# A nanobody against a HicA family toxin

The starting design was a nanobody modelled against a type II toxin-antitoxin system HicA family toxin from Actinomycetes. Residues are numbered sequentially along each chain, without an antibody numbering scheme.

Target sequence: MPNFPACRGRELLAAVKRLGYTVTRQSGSHRTMEAPGRPRLLFSFHDNAEVPPGLVRKVLVRDIGLDVDTALDILKG

Starting nanobody: EVQLVESGGGLVQAGGSLRLSCVASGITISKNVLAWYRQPPGNERDWVATIVGKSTVYADSVKGRFTVSRDNAKNTLYLQMNSLEPEDTATYYCWDLNNDIWGQGTLVTVSS

Here is the predicted structure of the unmutated complex.
Amino acid sequence: MPNFPACRGRELLAAVKRLGYTVTRQSGSHRTMEAPGRPRLLFSFHDNAEVPPGLVRKVLVRDIGLDVDTALDILKG
Amino acid sequence: EVQLVESGGGLVQAGGSLRLSCVASGITISKNVLAWYRQPPGNERDWVATIVGKSTVYADSVKGRFTVSRDNAKNTLYLQMNSLEPEDTATYYCWDLNNDIWGQGTLVTVSS
Repeated sequence: MPNFPACRGRELLAAVKRLGYTVTRQSGSHRTMEAPGRPRLLFSFHDNAEVPPGLVRKVLVRDIGLDVDTALDILKG
Repeated sequence: EVQLVESGGGLVQAGGSLRLSCVASGITISKNVLAWYRQPPGNERDWVATIVGKSTVYADSVKGRFTVSRDNAKNTLYLQMNSLEPEDTATYYCWDLNNDIWGQGTLVTVSS
């Protein structure tokens, strides 16, 4: 079973930006991310924070709806 | 020095097709994250599609009508646009996300 890696907050941010997401609102470490036709995302971590694998998987596969191979490609960049 | 040059834009009637090209020089694009964006007249740039590794992802508004492909031998990114609608009218840009380099854009006008 492929496992998702942990990553830095900026790395997950970069991954979702590759899907057309932009930051539409920011307050402290909270960022609202939006893209047309995709669910709104709320990130609550700073760029250097470690994002655990479960959250990475949740965002890319469950929230956004990518299949696992596509999600890993998007994350790796 | 990296340069991206788009071509293939023009005037087309609704329901028609166009294929855009984005030729890269100064780098090999096979390993890069590449995207198409478009800027409708008087509006902000909107994401169209991204190719990363072997994966392609599309904005909902173009899914099923547009196809991104990459020809590594020609160092070229393509956007095949089918079933064009007037709302597809825009300047289309390619973007190399790894190098943060944009092309100059190519204008697509879709008439009703």

The nanobody sat across two helical stretches of the target. In its CDR2, Val52 lay against target Asp73, Ile74 and Gly77, Ser55 touched Thr70 and hydrogen-bonded to Asp73, and Val57 rested on Leu19. Binder Thr50, also in CDR2, hydrogen-bonded to the backbone of target Arg18, a residue flanked by Val33 of CDR1 and Leu97 of CDR3. From the framework, Trp47 covered target Leu19 and Gly20, and Asp60 met Gly37.

Each trial mutated the best design so far, called the parent sequence. All structures and changes in binding came from computation, and none was measured.

## Trial 1: K54R and S55T

One would expect the variant with K54R and S55T to bind far more weakly than the parent sequence. Binder Lys54 had only grazed target Asp73, whereas Ser55 had hydrogen-bonded to it. The variant could not be placed reliably. Threonine retains a hydroxyl, but its extra methyl may have crowded the helix, and the arginine could equally have been responsible.

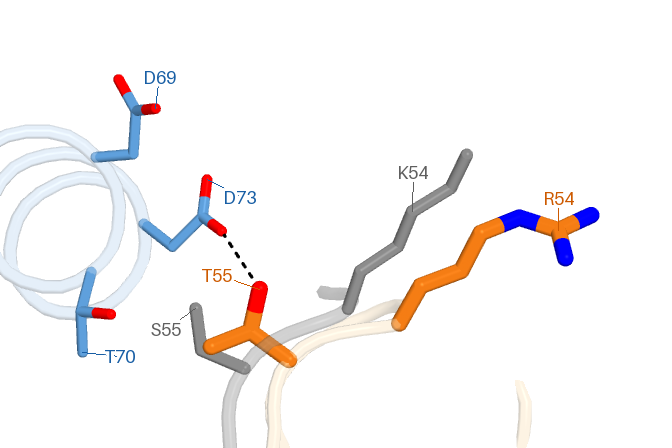
S55T and K54R near target Asp69, Thr70 and Asp73, with old side chains in gray, new ones in orange and target residues in blue. Only one of the repeated predictions is pictured each time, with dashes for its possible hydrogen bonds; the text follows the consensus of the predictions, so the two can differ.

## Trial 2: K54M

For K54M alone, the model expected binding to fall steeply, and no dependable pose emerged. Methionine is about as long as lysine but uncharged, so an attraction to target Asp73 may have been lost. The lysine's faint contact did not account for so large an effect.

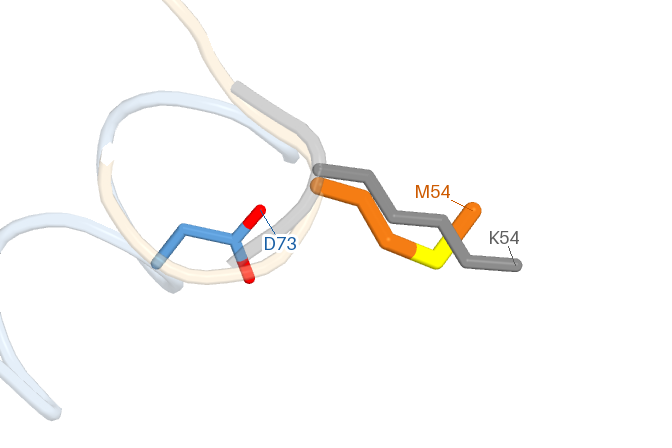
K54M beside target Asp73.

## Trial 3: S55N and V57G

Compared with the parent sequence, the binder carrying S55N and V57G showed a large loss of predicted affinity. Its position on the target became uncertain. Asparagine put a longer amide where the serine hydroxyl had bonded to target Asp73, and glycine removed the side chain resting on target Leu19. Either could have unsettled CDR2.

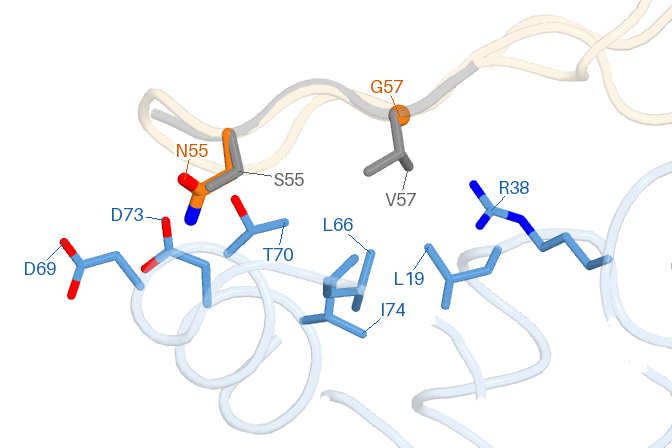
S55N and V57G laid onto the earlier design's pose, with target Leu19, Arg38, Thr70 and Asp73 among the residues drawn.

## Trial 4: V57G and L97E

On this prediction, V57G with L97E would make binding much weaker. Binder Leu97 had lain against target Arg18, where a glutamate might in principle form a salt bridge, but no trustworthy pose showed one. Since the valine's contact with target Leu19 was removed too, the glutamate could not be judged separately.

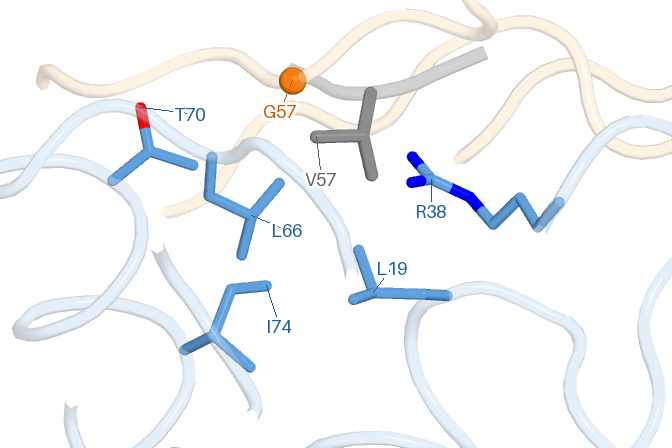
V57G near target Leu19, Arg38, Leu66, Thr70 and Ile74.

## Trial 5: V33A and L97S

The variant with V33A and L97S was expected to bind far more tightly than the parent sequence. Binder Ala33 kept the valine's contacts with target Arg18 and Gly77. Ser97 still touched Arg18 and added a hydrogen bond that leucine could not make. Two smaller side chains, one polar, plausibly suited the long, charged arginine, although their contributions were not separated. Both mutations entered the parent sequence.

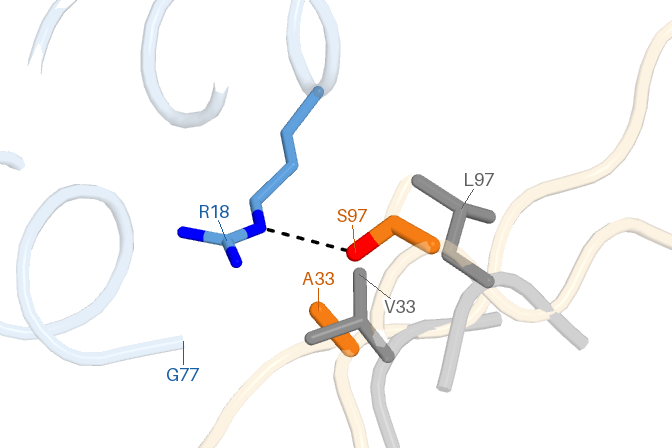
V33A and L97S around target Arg18 and Gly77.

## Trial 6: V57G

With V57G alone, modelled binding dropped sharply, and the complex had no reliable arrangement. This isolated a mutation previously seen only in pairs. Glycine offers no side chain to target Leu19 and makes a backbone more flexible, so the valine probably supplied nonpolar contact, local rigidity or both.

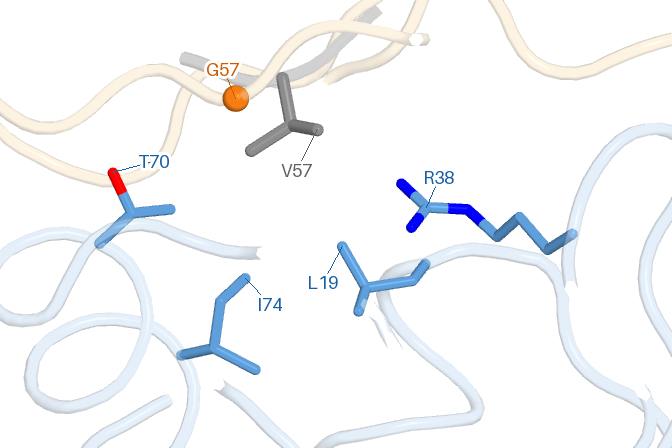
V57G facing target Leu19, Arg38, Thr70 and Ile74.

## Trial 7: V52I and K54H

The binder carrying V52I and K54H showed a large loss of predicted affinity. Ile52 kept the valine's contacts with target Asp73 and Ile74 but no longer reached Gly77. In the parent sequence, binder Lys54 now made a backbone hydrogen bond to Asp73, whereas His54 only brushed that residue. Because histidine has the same backbone groups, the lost bond suggested that the loop had shifted, through either mutation.

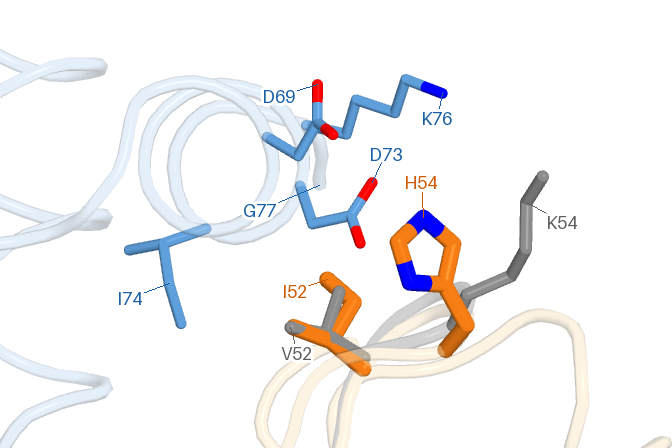
V52I and K54H near target Asp69, Asp73, Ile74, Lys76 and Gly77.

## Trial 8: W95H

On this prediction, W95H would make binding weaker. Trp95, in CDR3, had lain against target Lys17, while the smaller histidine held no lasting contact. Elsewhere, binder Asn98 gained a hydrogen bond to the backbone of target Gly77, and binder Trp47 lost contact with target Arg38. A broad indole ring suits the hydrocarbon stem of a lysine, and the new bond apparently did not make up for the lost packing.

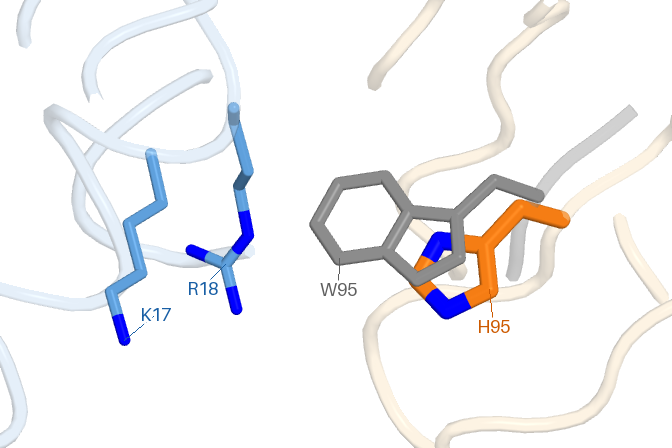
W95H beside target Lys17 and Arg18.

## Trial 9: T50A and S97L

One would expect T50A with S97L to bind far more weakly than the parent sequence. No convincing pose was found. The mutations removed both hydroxyls that had bonded to target Arg18, including that of Thr50, which reached its backbone. Alanine also offered less bulk than threonine, so the loss could have reflected packing as well as hydrogen bonding.

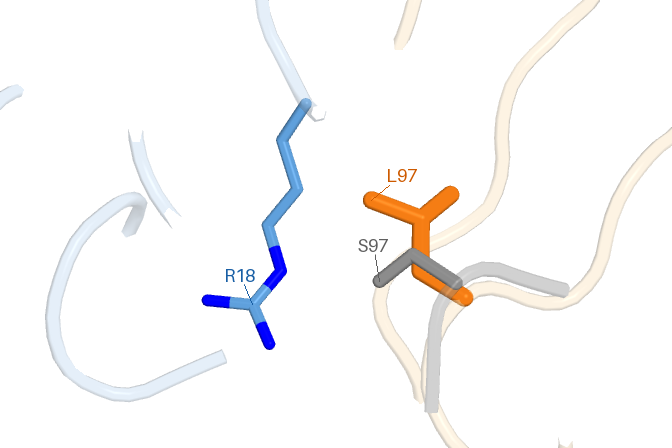
S97L laid onto the earlier design's pose beside target Arg18.

## Trial 10: A33L and G53Q

For A33L with G53Q, the model expected binding to fall a long way, and it could not settle on a pose. Binder Ala33 had touched target Arg18 and Gly77, while Gly53 in CDR2 had scarcely reached target Asp73. Leucine may have been too large for the alanine's place, but the glutamine's part was unknown.

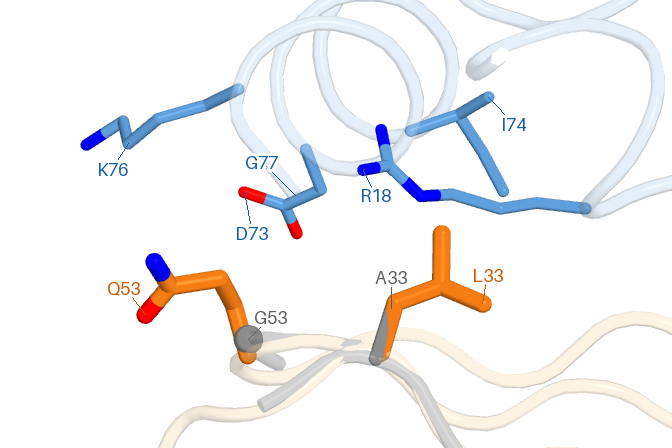
A33L and G53Q laid onto the earlier design's pose, near target Arg18, Asp73, Ile74, Lys76 and Gly77.

## Trial 11: V52T and S97N

Predicted affinity was much lower with V52T and S97N, and the binder's placement was uncertain. Threonine resembles valine in shape but brought a hydroxyl to the contact with target Asp73, Ile74 and Gly77. Asparagine can form hydrogen bonds, though with a different reach from the serine that had engaged target Arg18. Even these modest changes may have spoiled a close fit.

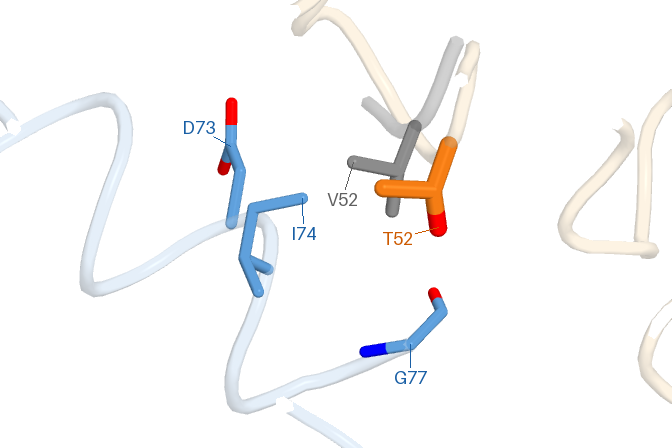
V52T against target Asp73, Ile74 and Gly77.

## Trial 12: T50Y and K54S

On this prediction, T50Y with K54S would make binding much weaker. Binder Thr50 and Lys54 had hydrogen-bonded to the target's Arg18 and Asp73, respectively, and the variant had no credible pose. The tyrosine ring may not have fitted the threonine's space, while serine gave up the length and charge of lysine.

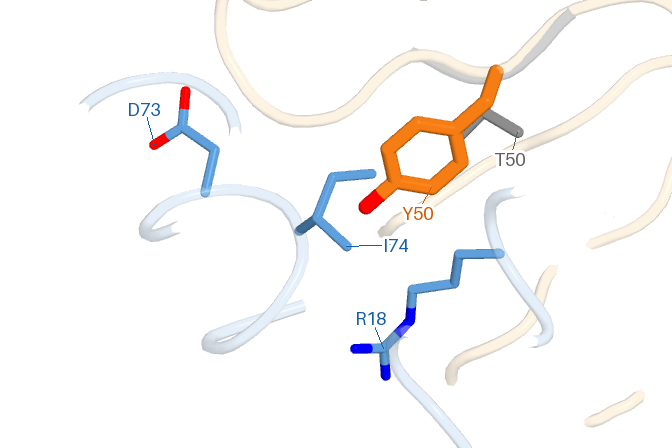
T50Y laid onto the earlier design's pose, near target Arg18, Asp73 and Ile74.

## Trial 13: K31G and V57T

The variant with K31G and V57T was expected to bind far more weakly, and it could not be positioned with confidence. Lys31, in CDR1, had only skimmed target Gly77. Threonine kept the branched shape of Val57 but placed a polar group by target Leu19. That fitted a preference for a nonpolar residue there, although the new glycine might also have loosened CDR1.

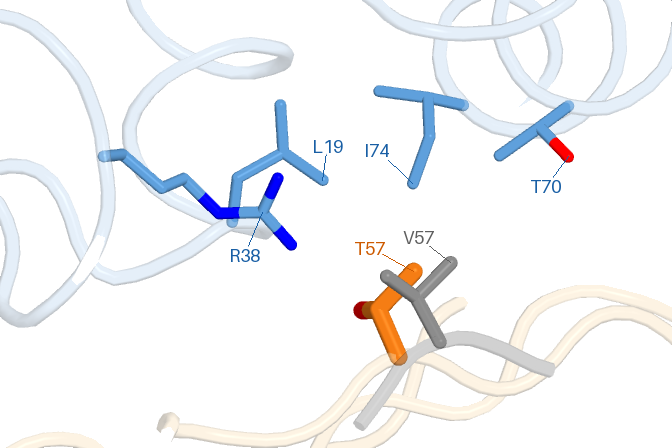
V57T near target Leu19, Arg38, Thr70 and Ile74.

## Trial 14: S55Y and S97F

For S55Y with S97F, the model expected a steep fall in binding and gave no reliable pose. Binder Ser55 had touched target Thr70 and bonded to Asp73 through both side chain and backbone, while Ser97 had bonded to target Arg18. Aromatic rings probably could not reproduce these short polar contacts.

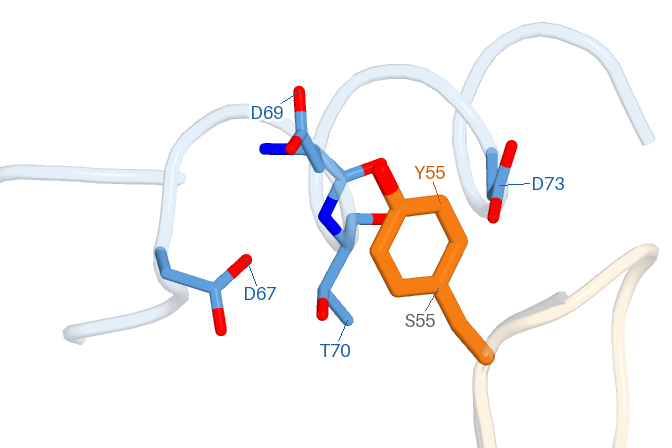
S55Y laid onto the earlier design's pose, near target Asp67, Asp69, Thr70 and Asp73.

## Trial 15: I29V

Compared with the parent sequence, the binder carrying I29V showed a gain in predicted affinity. Neither isoleucine nor valine at this CDR1 position made lasting contact with the target, so the contacts offered no explanation. Removing one carbon may have altered how the loop settled. I29V was carried forward.

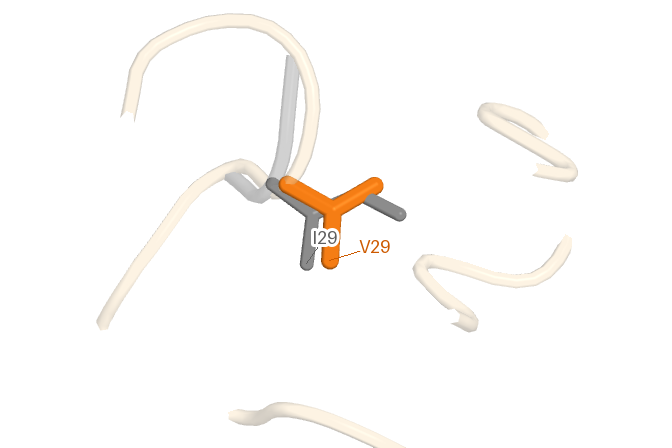
I29V, with no target residue close enough to be drawn.

## Trial 16: T50I and S55K

On this prediction, T50I with S55K would make binding weaker. Ile50 still touched target Arg18 but lacked the threonine's hydrogen bond. Lys55 lay against target Asp69 and Thr70, giving up the serine's bonds to Asp73. Binder Lys54 also lost its backbone bond to Asp73, and Ala33 lost contact with Arg18. Positive charge near two aspartates apparently did not compensate, though neither mutation could be blamed alone.

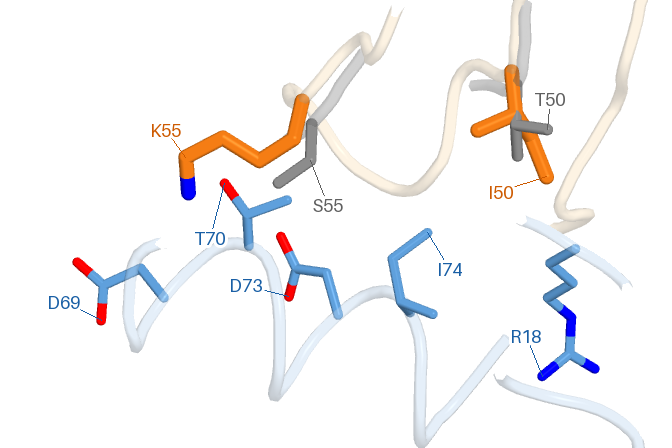
S55K and T50I near target Arg18, Asp69, Thr70, Asp73 and Ile74.

## Trial 17: V57D

One would expect the V57D variant to bind far more weakly than the parent sequence. Binder Asp57 still touched target Leu19 and even formed a salt bridge with target Arg38. The cost of taking a carboxylate out of water and setting it against leucine probably outweighed that pairing. With the glycine and threonine variants, this pointed to a need for a nonpolar side chain.

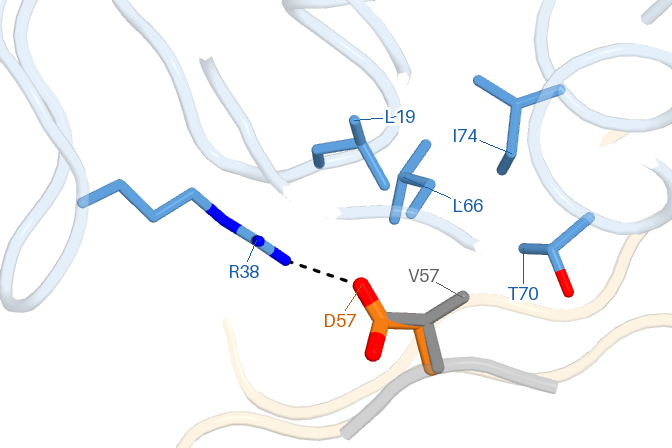
V57D near target Leu19, Arg38, Leu66, Thr70 and Ile74.

## Trial 18: T50V and G53R

For T50V with G53R, the model expected binding to rise. Val50 kept contact with target Arg18 without the threonine's hydrogen bond, and binder Ser97 lost its packing against that arginine. Where Gly53 had hardly met target Asp73, Arg53 lay along Asp73 and Lys76 and hydrogen-bonded to the backbone of Gly77. This added reach may have outweighed the losses, but neither mutation was tested alone. Both were kept.

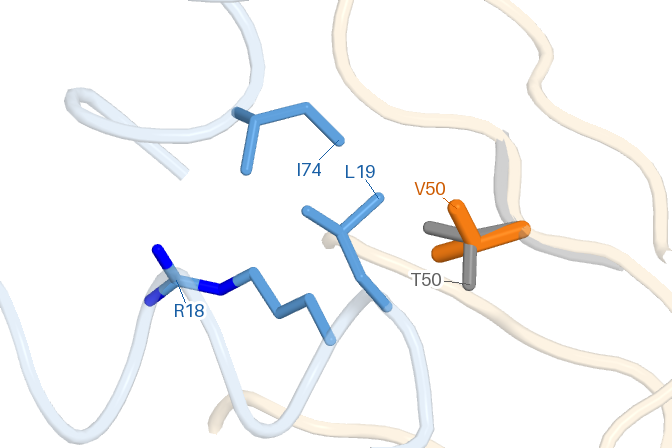
T50V near target Arg18, Leu19 and Ile74.

## The resulting design

The best design overall carried I29V, V33A, T50V, G53R and L97S. It was predicted to bind far more tightly than the starting design, with a confidently modelled interface.

Final nanobody: EVQLVESGGGLVQAGGSLRLSCVASGITVSKNALAWYRQPPGNERDWVAVIVRKSTVYADSVKGRFTVSRDNAKNTLYLQMNSLEPEDTATYYCWDSNNDIWGQGTLVTVSS

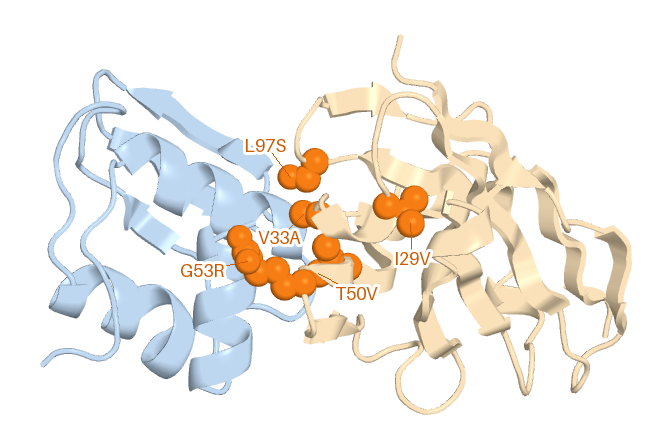
The whole final complex, with the target in pale blue, the binder in pale orange and the side chains that differ from the start as orange spheres.

## What this target wants from a binder

Around target Arg18, the predictions favored compact side chains: binder Ala33 and Val50 for packing, and Ser97 for a hydrogen bond. Framework Trp47 bonded to the Arg18 backbone in the final design and covered target Leu19, Gly20 and Arg38. At binder position 95, tryptophan, seen earlier against target Lys17, was preferred to histidine.

Around target Asp73, they favored a closely fitted CDR2, with nonpolar Val52 against Asp73, Ile74 and Gly77, a long Arg53 reaching the Gly77 backbone, and Lys54 and small, polar Ser55 supplying hydrogen bonds to Asp73. Binder position 57 called for a nonpolar residue such as valine against target Leu19 and Leu66. Away from the interface, valine was preferred to isoleucine at binder position 29.

The predictions argued against glycine or aspartate at binder position 57, even when aspartate gained a salt bridge. Every variant that replaced Val52, Lys54 or Ser55 also fared worse, as did those placing bulky residues at 33 or 50 or replacing Ser97. Most of those mutations came in pairs, so they were less certain guides to individual positions.